Interviewer: The target is large ribosomal subunit protein bL21: MFAIVKIAGQQFKVEEGQELFVHQLEANEGDSLAFEDVLLVDNGGNVSVGTPVLNAKVNATVLGHQKGDKVLVFRKKRRKGYRKKNGHRQHFTKIKIDSIAV

The starting minibinder is: GREEELRRVERIGGRIIERVPPKYRPHFREAVEFGRRRGLDKRGFLIYAYYTATAAAESYEDYERMMRIIDRAAAED

Folding the sequences together gives this model.
């Protein structure tokens, strides 16, 4: 089972137990968050699409915050060729997906 | 019905594939195939296409370009 959830303006495909980087959230390490902008759920081949969102929630724990340079180097596909003068860096929050409640 | 939505997914998907940088085309071909296999309507396919851009992009510039390409392809429908 996976869900597509909107977090900080971007759509992510998530599964329980997954760790991922999203644009910086206003939260502290160890905080529990619930994301309610669940757009799509695929449960074993049965797809539900929200109109605009599903009655579902993605629960997550904040693992920490990182500046983009090191995260983007590790996650090469987001940094390649995108560098502005004056060293402007994007900030990310690492989260762990604890559960998808449908 | 379902056949009409399938043609819509293929039409929008084709526009995306021909407009994105070549290195991303396999990702969007896979998204179209997912849309066919799951019977996605236009909305469900666009949600998956936006996710595809997020996951595949190798730079923020490419991500923004692909998001605009998806938006335009959908609007032309």
């Amino acid at each position: 089972m996976f869900a597509i959830v909107k977090i900080a303006g971007q759509q992510f495909k998530v599964e329980e137990g997954q760790e991922l980087f999203v644009h910086q959230l206003e939260a502290n390490e160890g905080d529990s968050l619930a994301f309610e902008d669940v757009l799509l759920v695929d449960n074993g081949g049965n797809v539900s699409v929200g109109t605009p969102v599903l009655n579902a929630k993605v629960n997550a724990t904040v693992l920490g915050h990182q500046k983009g340079d090191k995260v983007l180097v590790f996650r090469k596909k987001r940094r390649k060729g995108y560098r502005k003068k004056n060293g402007h860096r994007q900030h990310f929050t690492k989260i762990k997906i604890d559960s998808i409640a449908v | 019905g379902r056949e009409e939505e399938l043609r819509r997914v293929e039409r929008i998907g084709g526009r995306i594939i021909e407009r994105v940088p070549p290195k991303y085309r396999p990702h969007f071909r896979e998204a179209v195939e997912f849309g066919r296999r799951r019977g996605l309507d236009k909305r469900g396919f666009l949600i998956y296409a936006y996710y595809t851009a997020t996951a595949a992009a190798e730079s923020y510039e490419d991500y923004e370009r692909m998001m605009r390409i998806i938006d335009r392809a959908a609007a032309e429908d």

Designer: All structures and binding outcomes here are predictions, with no experiment behind them.

Interviewer: Round one is A to S at position 55, in the binder's third helix, where alanine makes no steady target contact. Is predicted binding worse or better?

Designer: Neither; it's about the same. Serine makes no lasting contact either, so its hydroxyl probably has nothing to offer. The starting design remains the incumbent.

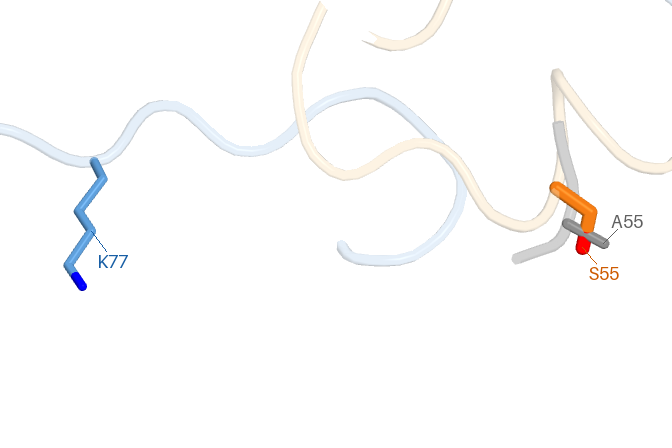
A to S at position 55 with target K77, showing the old side chain in gray, the new in orange and the target in blue. Only one of the repeated predictions is pictured each time, with dashes for its possible hydrogen bonds; the text counts only contacts that most of the models share.

Interviewer: Binder L40, in a loop, rests against target V47. After L to P at position 40, is binding more or less avid?

Designer: Far less avid, the prediction says, so leucine stays. Proline only grazes V47, and the binder shifts. Its rigid ring may distort the loop.

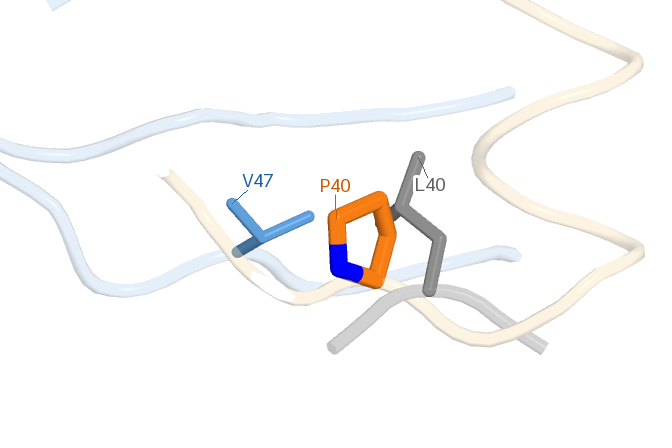
L to P at position 40, with target V47.

Interviewer: Y51, in the binder's third helix, lies against target I4, F12 and K13. Would Y to F at position 51 beat the incumbent?

Designer: Probably not; it's predicted to fall short. Phenylalanine keeps I4 and K13 but loses F12 as the pose shifts. The hydroxyl may help a ring settle here.

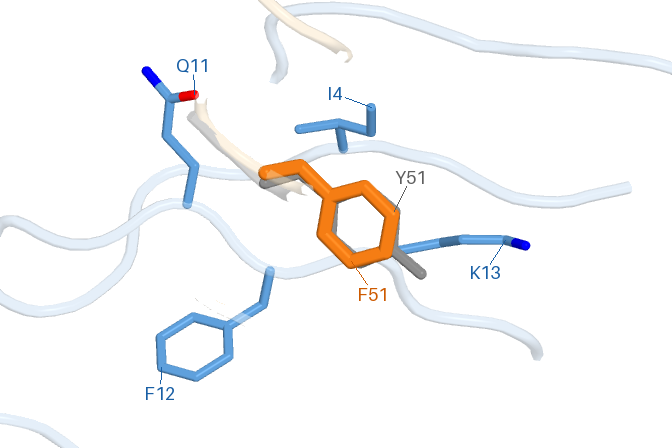
Y to F at position 51, with target I4, Q11, F12 and K13.

Interviewer: F34, in the binder's second helix, meets target F2. Can I order F to N at position 34 without losing binding?

Designer: No, predicted binding drops sharply, and the binder can't be placed reliably. Small, polar asparagine is presumably a poor partner for the aromatic F2.

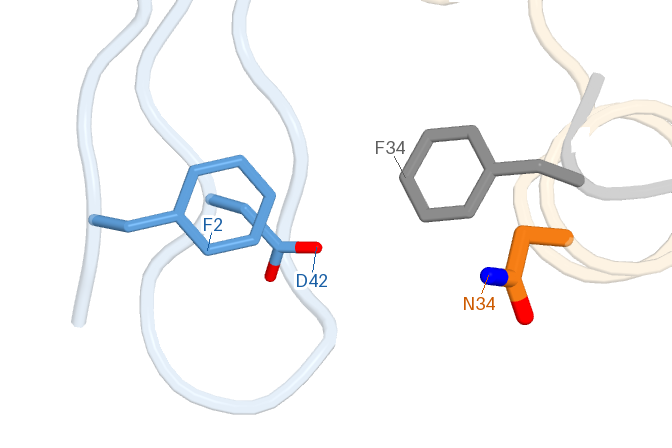
F to N at position 34, with target F2 and D42.

Interviewer: Y50, in the binder's third helix, only brushes target Q11. True or false: Y to R at position 50 strengthens binding.

Designer: True, predicted binding improves, making this the incumbent. Arginine settles against Q11, perhaps because a flexible, polar side chain suits glutamine. The pose shifts: binder T54 gains a hydrogen bond to the Q11 backbone, while binder R43 loses those to the backbone of target G50 and P52.

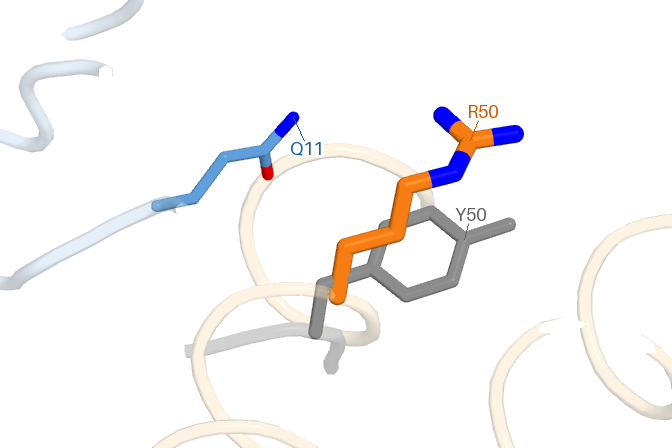
Y to R at position 50, with target Q11.

Interviewer: E61, in the binder's fourth helix, has no stable target partner. Is binding worse or better with E to S at position 61?

Designer: Neither, as modelled. Serine finds no partner either, suggesting the charge matters little. The incumbent stands.

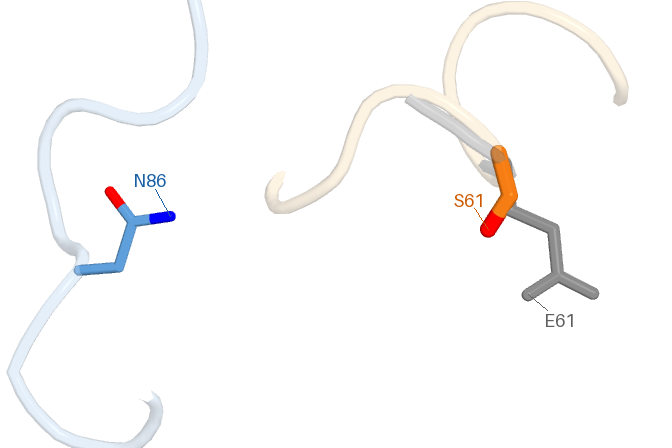
E to S at position 61, with target N86.

Interviewer: And after E to L at position 61, replacing that same unengaged glutamate, is binding more or less avid?

Designer: Apparently neither; predicted binding looks unchanged, and glutamate stays. Leucine also makes no steady contact, so this position seems to lie outside the interface.

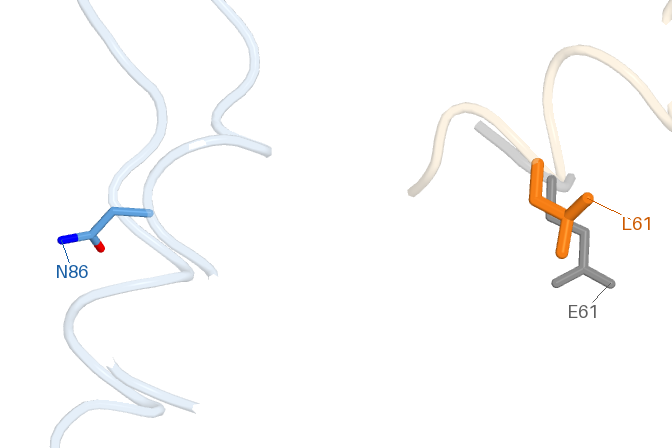
E to L at position 61, with target N86.

Interviewer: This round pairs Y to W at position 51 with S to T at position 59. Binder Y51 touches target I4, F12 and K13, while S59, in a loop, has no steady contact. Would the pair beat the incumbent?

Designer: Probably not; modelled binding is weaker. Tryptophan keeps the same partners and threonine has none, so the contacts don't explain it. Extra bulk at 51 is a possibility, but neither mutation is isolated here.

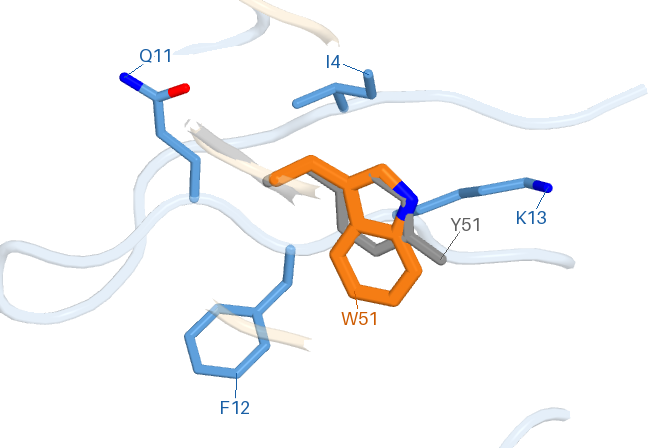
Y to W at position 51, with target I4, Q11, F12 and K13.

Interviewer: T54, in the binder's third helix, touches target Q10 and F12 and hydrogen-bonds to the Q11 backbone. Can I safely order T to E at position 54?

Designer: No, expect a large drop in binding. Glutamate keeps Q10 and the backbone bond, even adding a hydrogen bond to Q11, but it loses F12 and the pose shifts. A longer, charged side chain probably fits poorly against this strand.

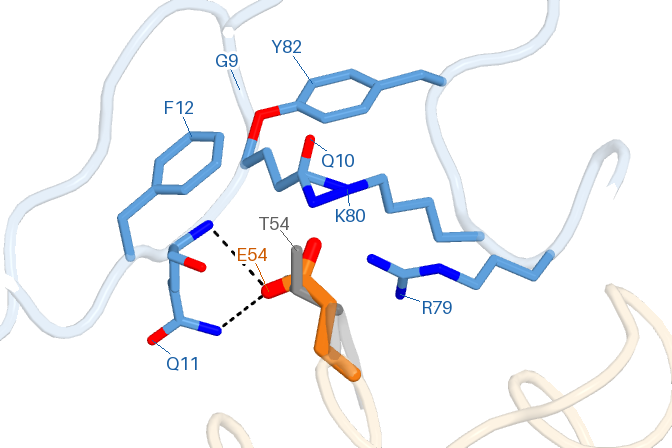
T to E at position 54, with target residues including Q10, Q11 and F12.

Interviewer: Back to binder F34, which leans on target F2. True or false: F to Y at position 34 strengthens binding.

Designer: True, computed binding improves, and Y34 joins the incumbent. The ring still meets F2, while the added hydroxyl hydrogen-bonds to target D42. That likely explains the gain: a polar partner is added without giving up the aromatic one.

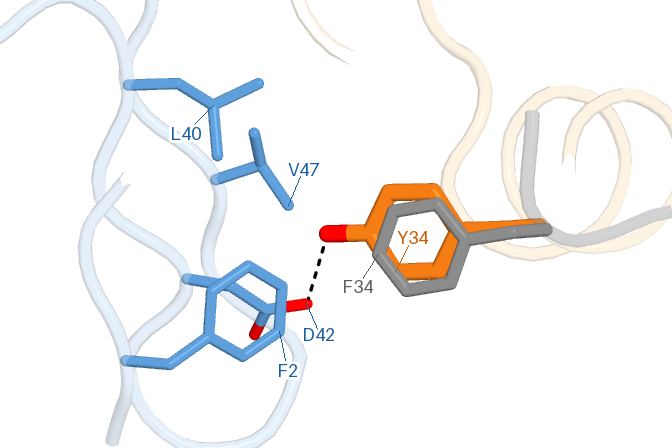
F to Y at position 34, with target F2, L40, D42 and V47.

Interviewer: Y to W at position 34 replaces that tyrosine, with its F2 contact and D42 bond. Is binding worse or better?

Designer: Far worse, by prediction, so tyrosine stays. Tryptophan touches both target residues but loses the hydrogen bond. Phenylalanine lacks that bond too, so the larger ring may also be an awkward fit.

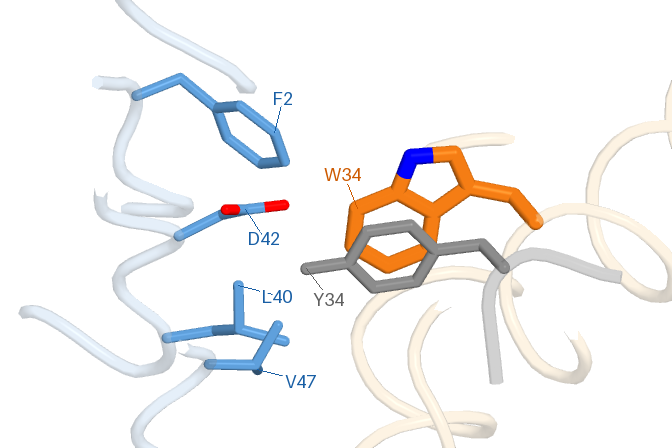
Y to W at position 34, with target F2, L40, D42 and V47.

Interviewer: R43, in the binder's third helix, lies along target V49 and T51. After R to F at position 43, is binding more or less avid?

Designer: Less avid, as modelled. Phenylalanine holds no steady contact. Its stiff ring probably can't follow this stretch of strand and loop as the long, flexible arginine does.

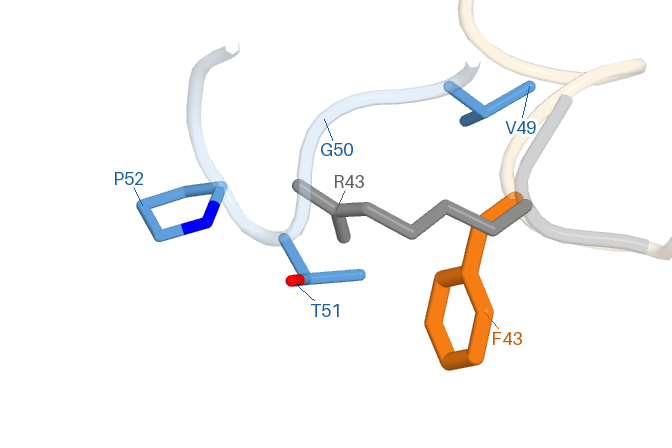
R to F at position 43, with target V49, G50, T51 and P52.

Interviewer: Now take R to P at position 2 with Y to A at position 51. R2, in the binder's first helix, has no stable contact; Y51 meets target I4, F12 and K13. Would this variant beat the incumbent?

Designer: Most likely, yes; predicted binding improves, and both mutations carry forward. Proline stays unengaged, while alanine touches target I4 and Q11. The backbone of binder I47 gains a hydrogen bond to Q11, though binder L40 slips from its hold on target V47. A small residue at 51 may let the helix sit closer, but the credit belongs to the pair.

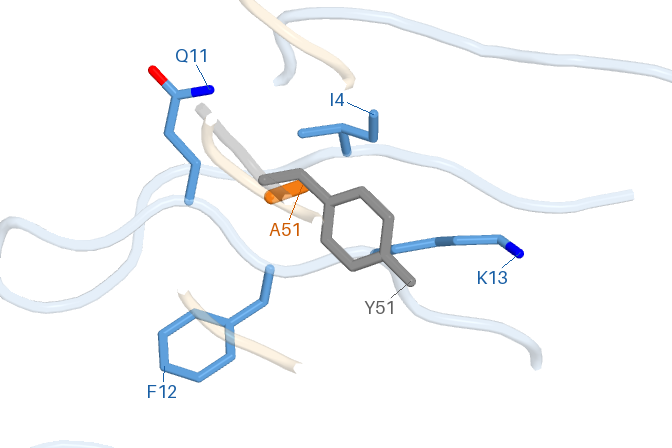
Y to A at position 51, with target I4, Q11, F12 and K13.

Interviewer: Binder L40 now just skims target V47, and Y63, in the binder's fourth helix, rests on target Q10. Can I order L to E at position 40 with Y to R at position 63 without losing binding?

Designer: No, predicted binding falls steeply, leaving no trustworthy pose to read contacts from. Glutamate may be unwelcome beside the nonpolar valine, or the ring against Q10 may be missed. Either or both could be responsible.

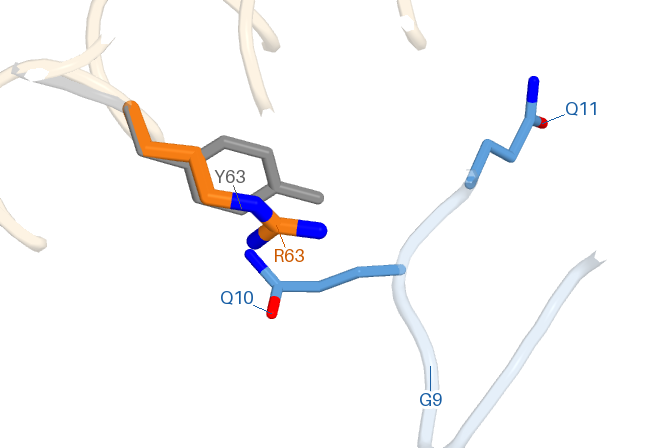
Y to R at position 63, laid onto the earlier design's pose, with target G9, Q10 and Q11.

Interviewer: Binder T54 now touches target Q10, Q11 and F12, still bonding to the Q11 backbone. True or false: T to Y at position 54 strengthens binding.

Designer: False; modelled binding weakens. Tyrosine keeps Q10 and F12 and reaches target K70 and F74, but gives up Q11, backbone bond included. Taken with the glutamate result, this suggests compact threonine fits the strand better than longer side chains.

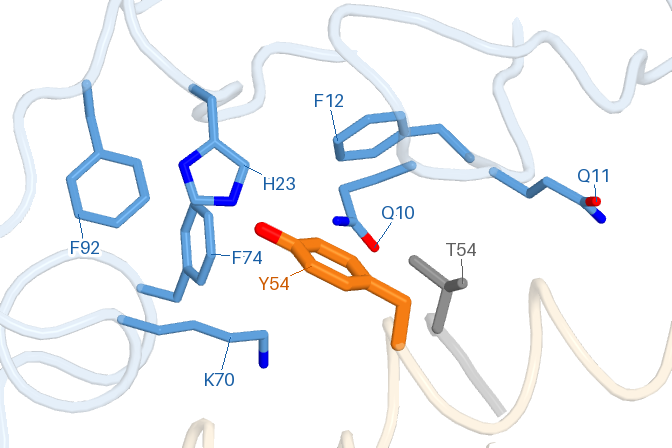
T to Y at position 54, with target residues including Q10, Q11, F12, K70 and F74.

Interviewer: The binder's loop residue S59 still has no steady partner. Is binding worse or better with S to T at position 59 alone?

Designer: Neither; the prediction is about level, so serine stays. Threonine is equally unengaged. That points to tryptophan as the likely problem in their earlier pairing, although the surrounding design differs.

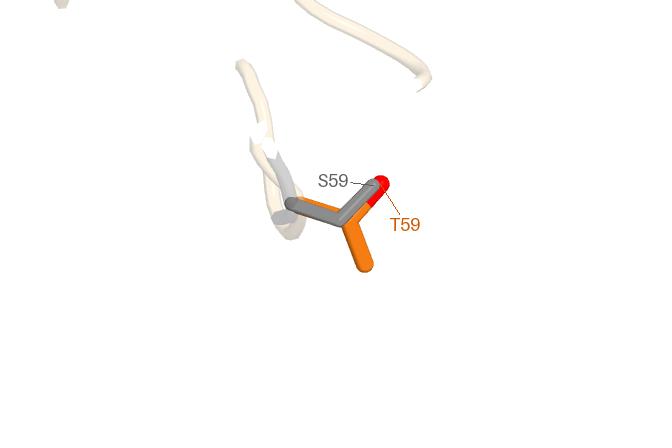
S to T at position 59, with no target residue close enough to draw.

Interviewer: Which design comes out best overall?

Designer: The one with R to P at position 2, F to Y at position 34, Y to R at position 50 and Y to A at position 51. It's predicted to bind far better than the start, with a confidently modelled interface.

Its sequence is: GPEEELRRVERIGGRIIERVPPKYRPHFREAVEYGRRRGLDKRGFLIYARATATAAAESYEDYERMMRIIDRAAAED

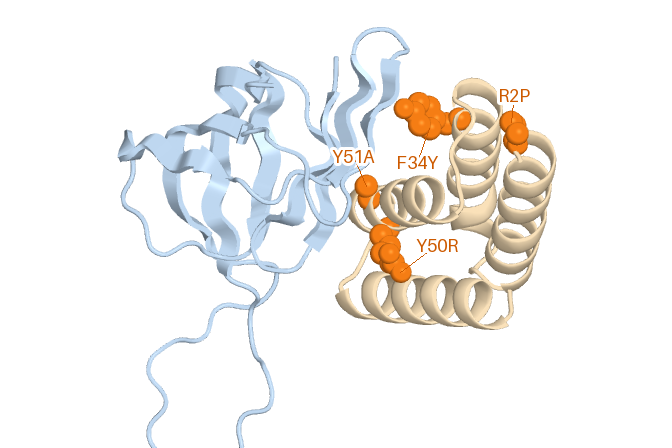
The whole final complex, with the target pale blue, the binder pale orange and side chains that differ from the start as orange spheres.

Interviewer: So what does this target want from a binder?

Designer: The predictions favor a third helix fitted closely to the target's strands. That means arginine at 50 against target Q11, threonine at 54 bonding to its backbone, and probably alanine at 51, seen only alongside proline at 2. Binder I47 and Y48, never varied here, cover the hydrophobic patch of target F2, I4, L39 and L40.

They also favor tyrosine at 34, offering a ring to target F2 and a hydroxyl to target D42, which forms a salt bridge with binder R38 as well. Position 43 prefers flexible arginine along target V49 to P52.

They argue against asparagine or tryptophan at 34, proline at 40, phenylalanine at 43, phenylalanine and probably tryptophan at 51, long side chains at 54, and glutamate at 40 paired with arginine at 63. The mutations at 59 and 61, which lack steady contacts, make little predicted difference.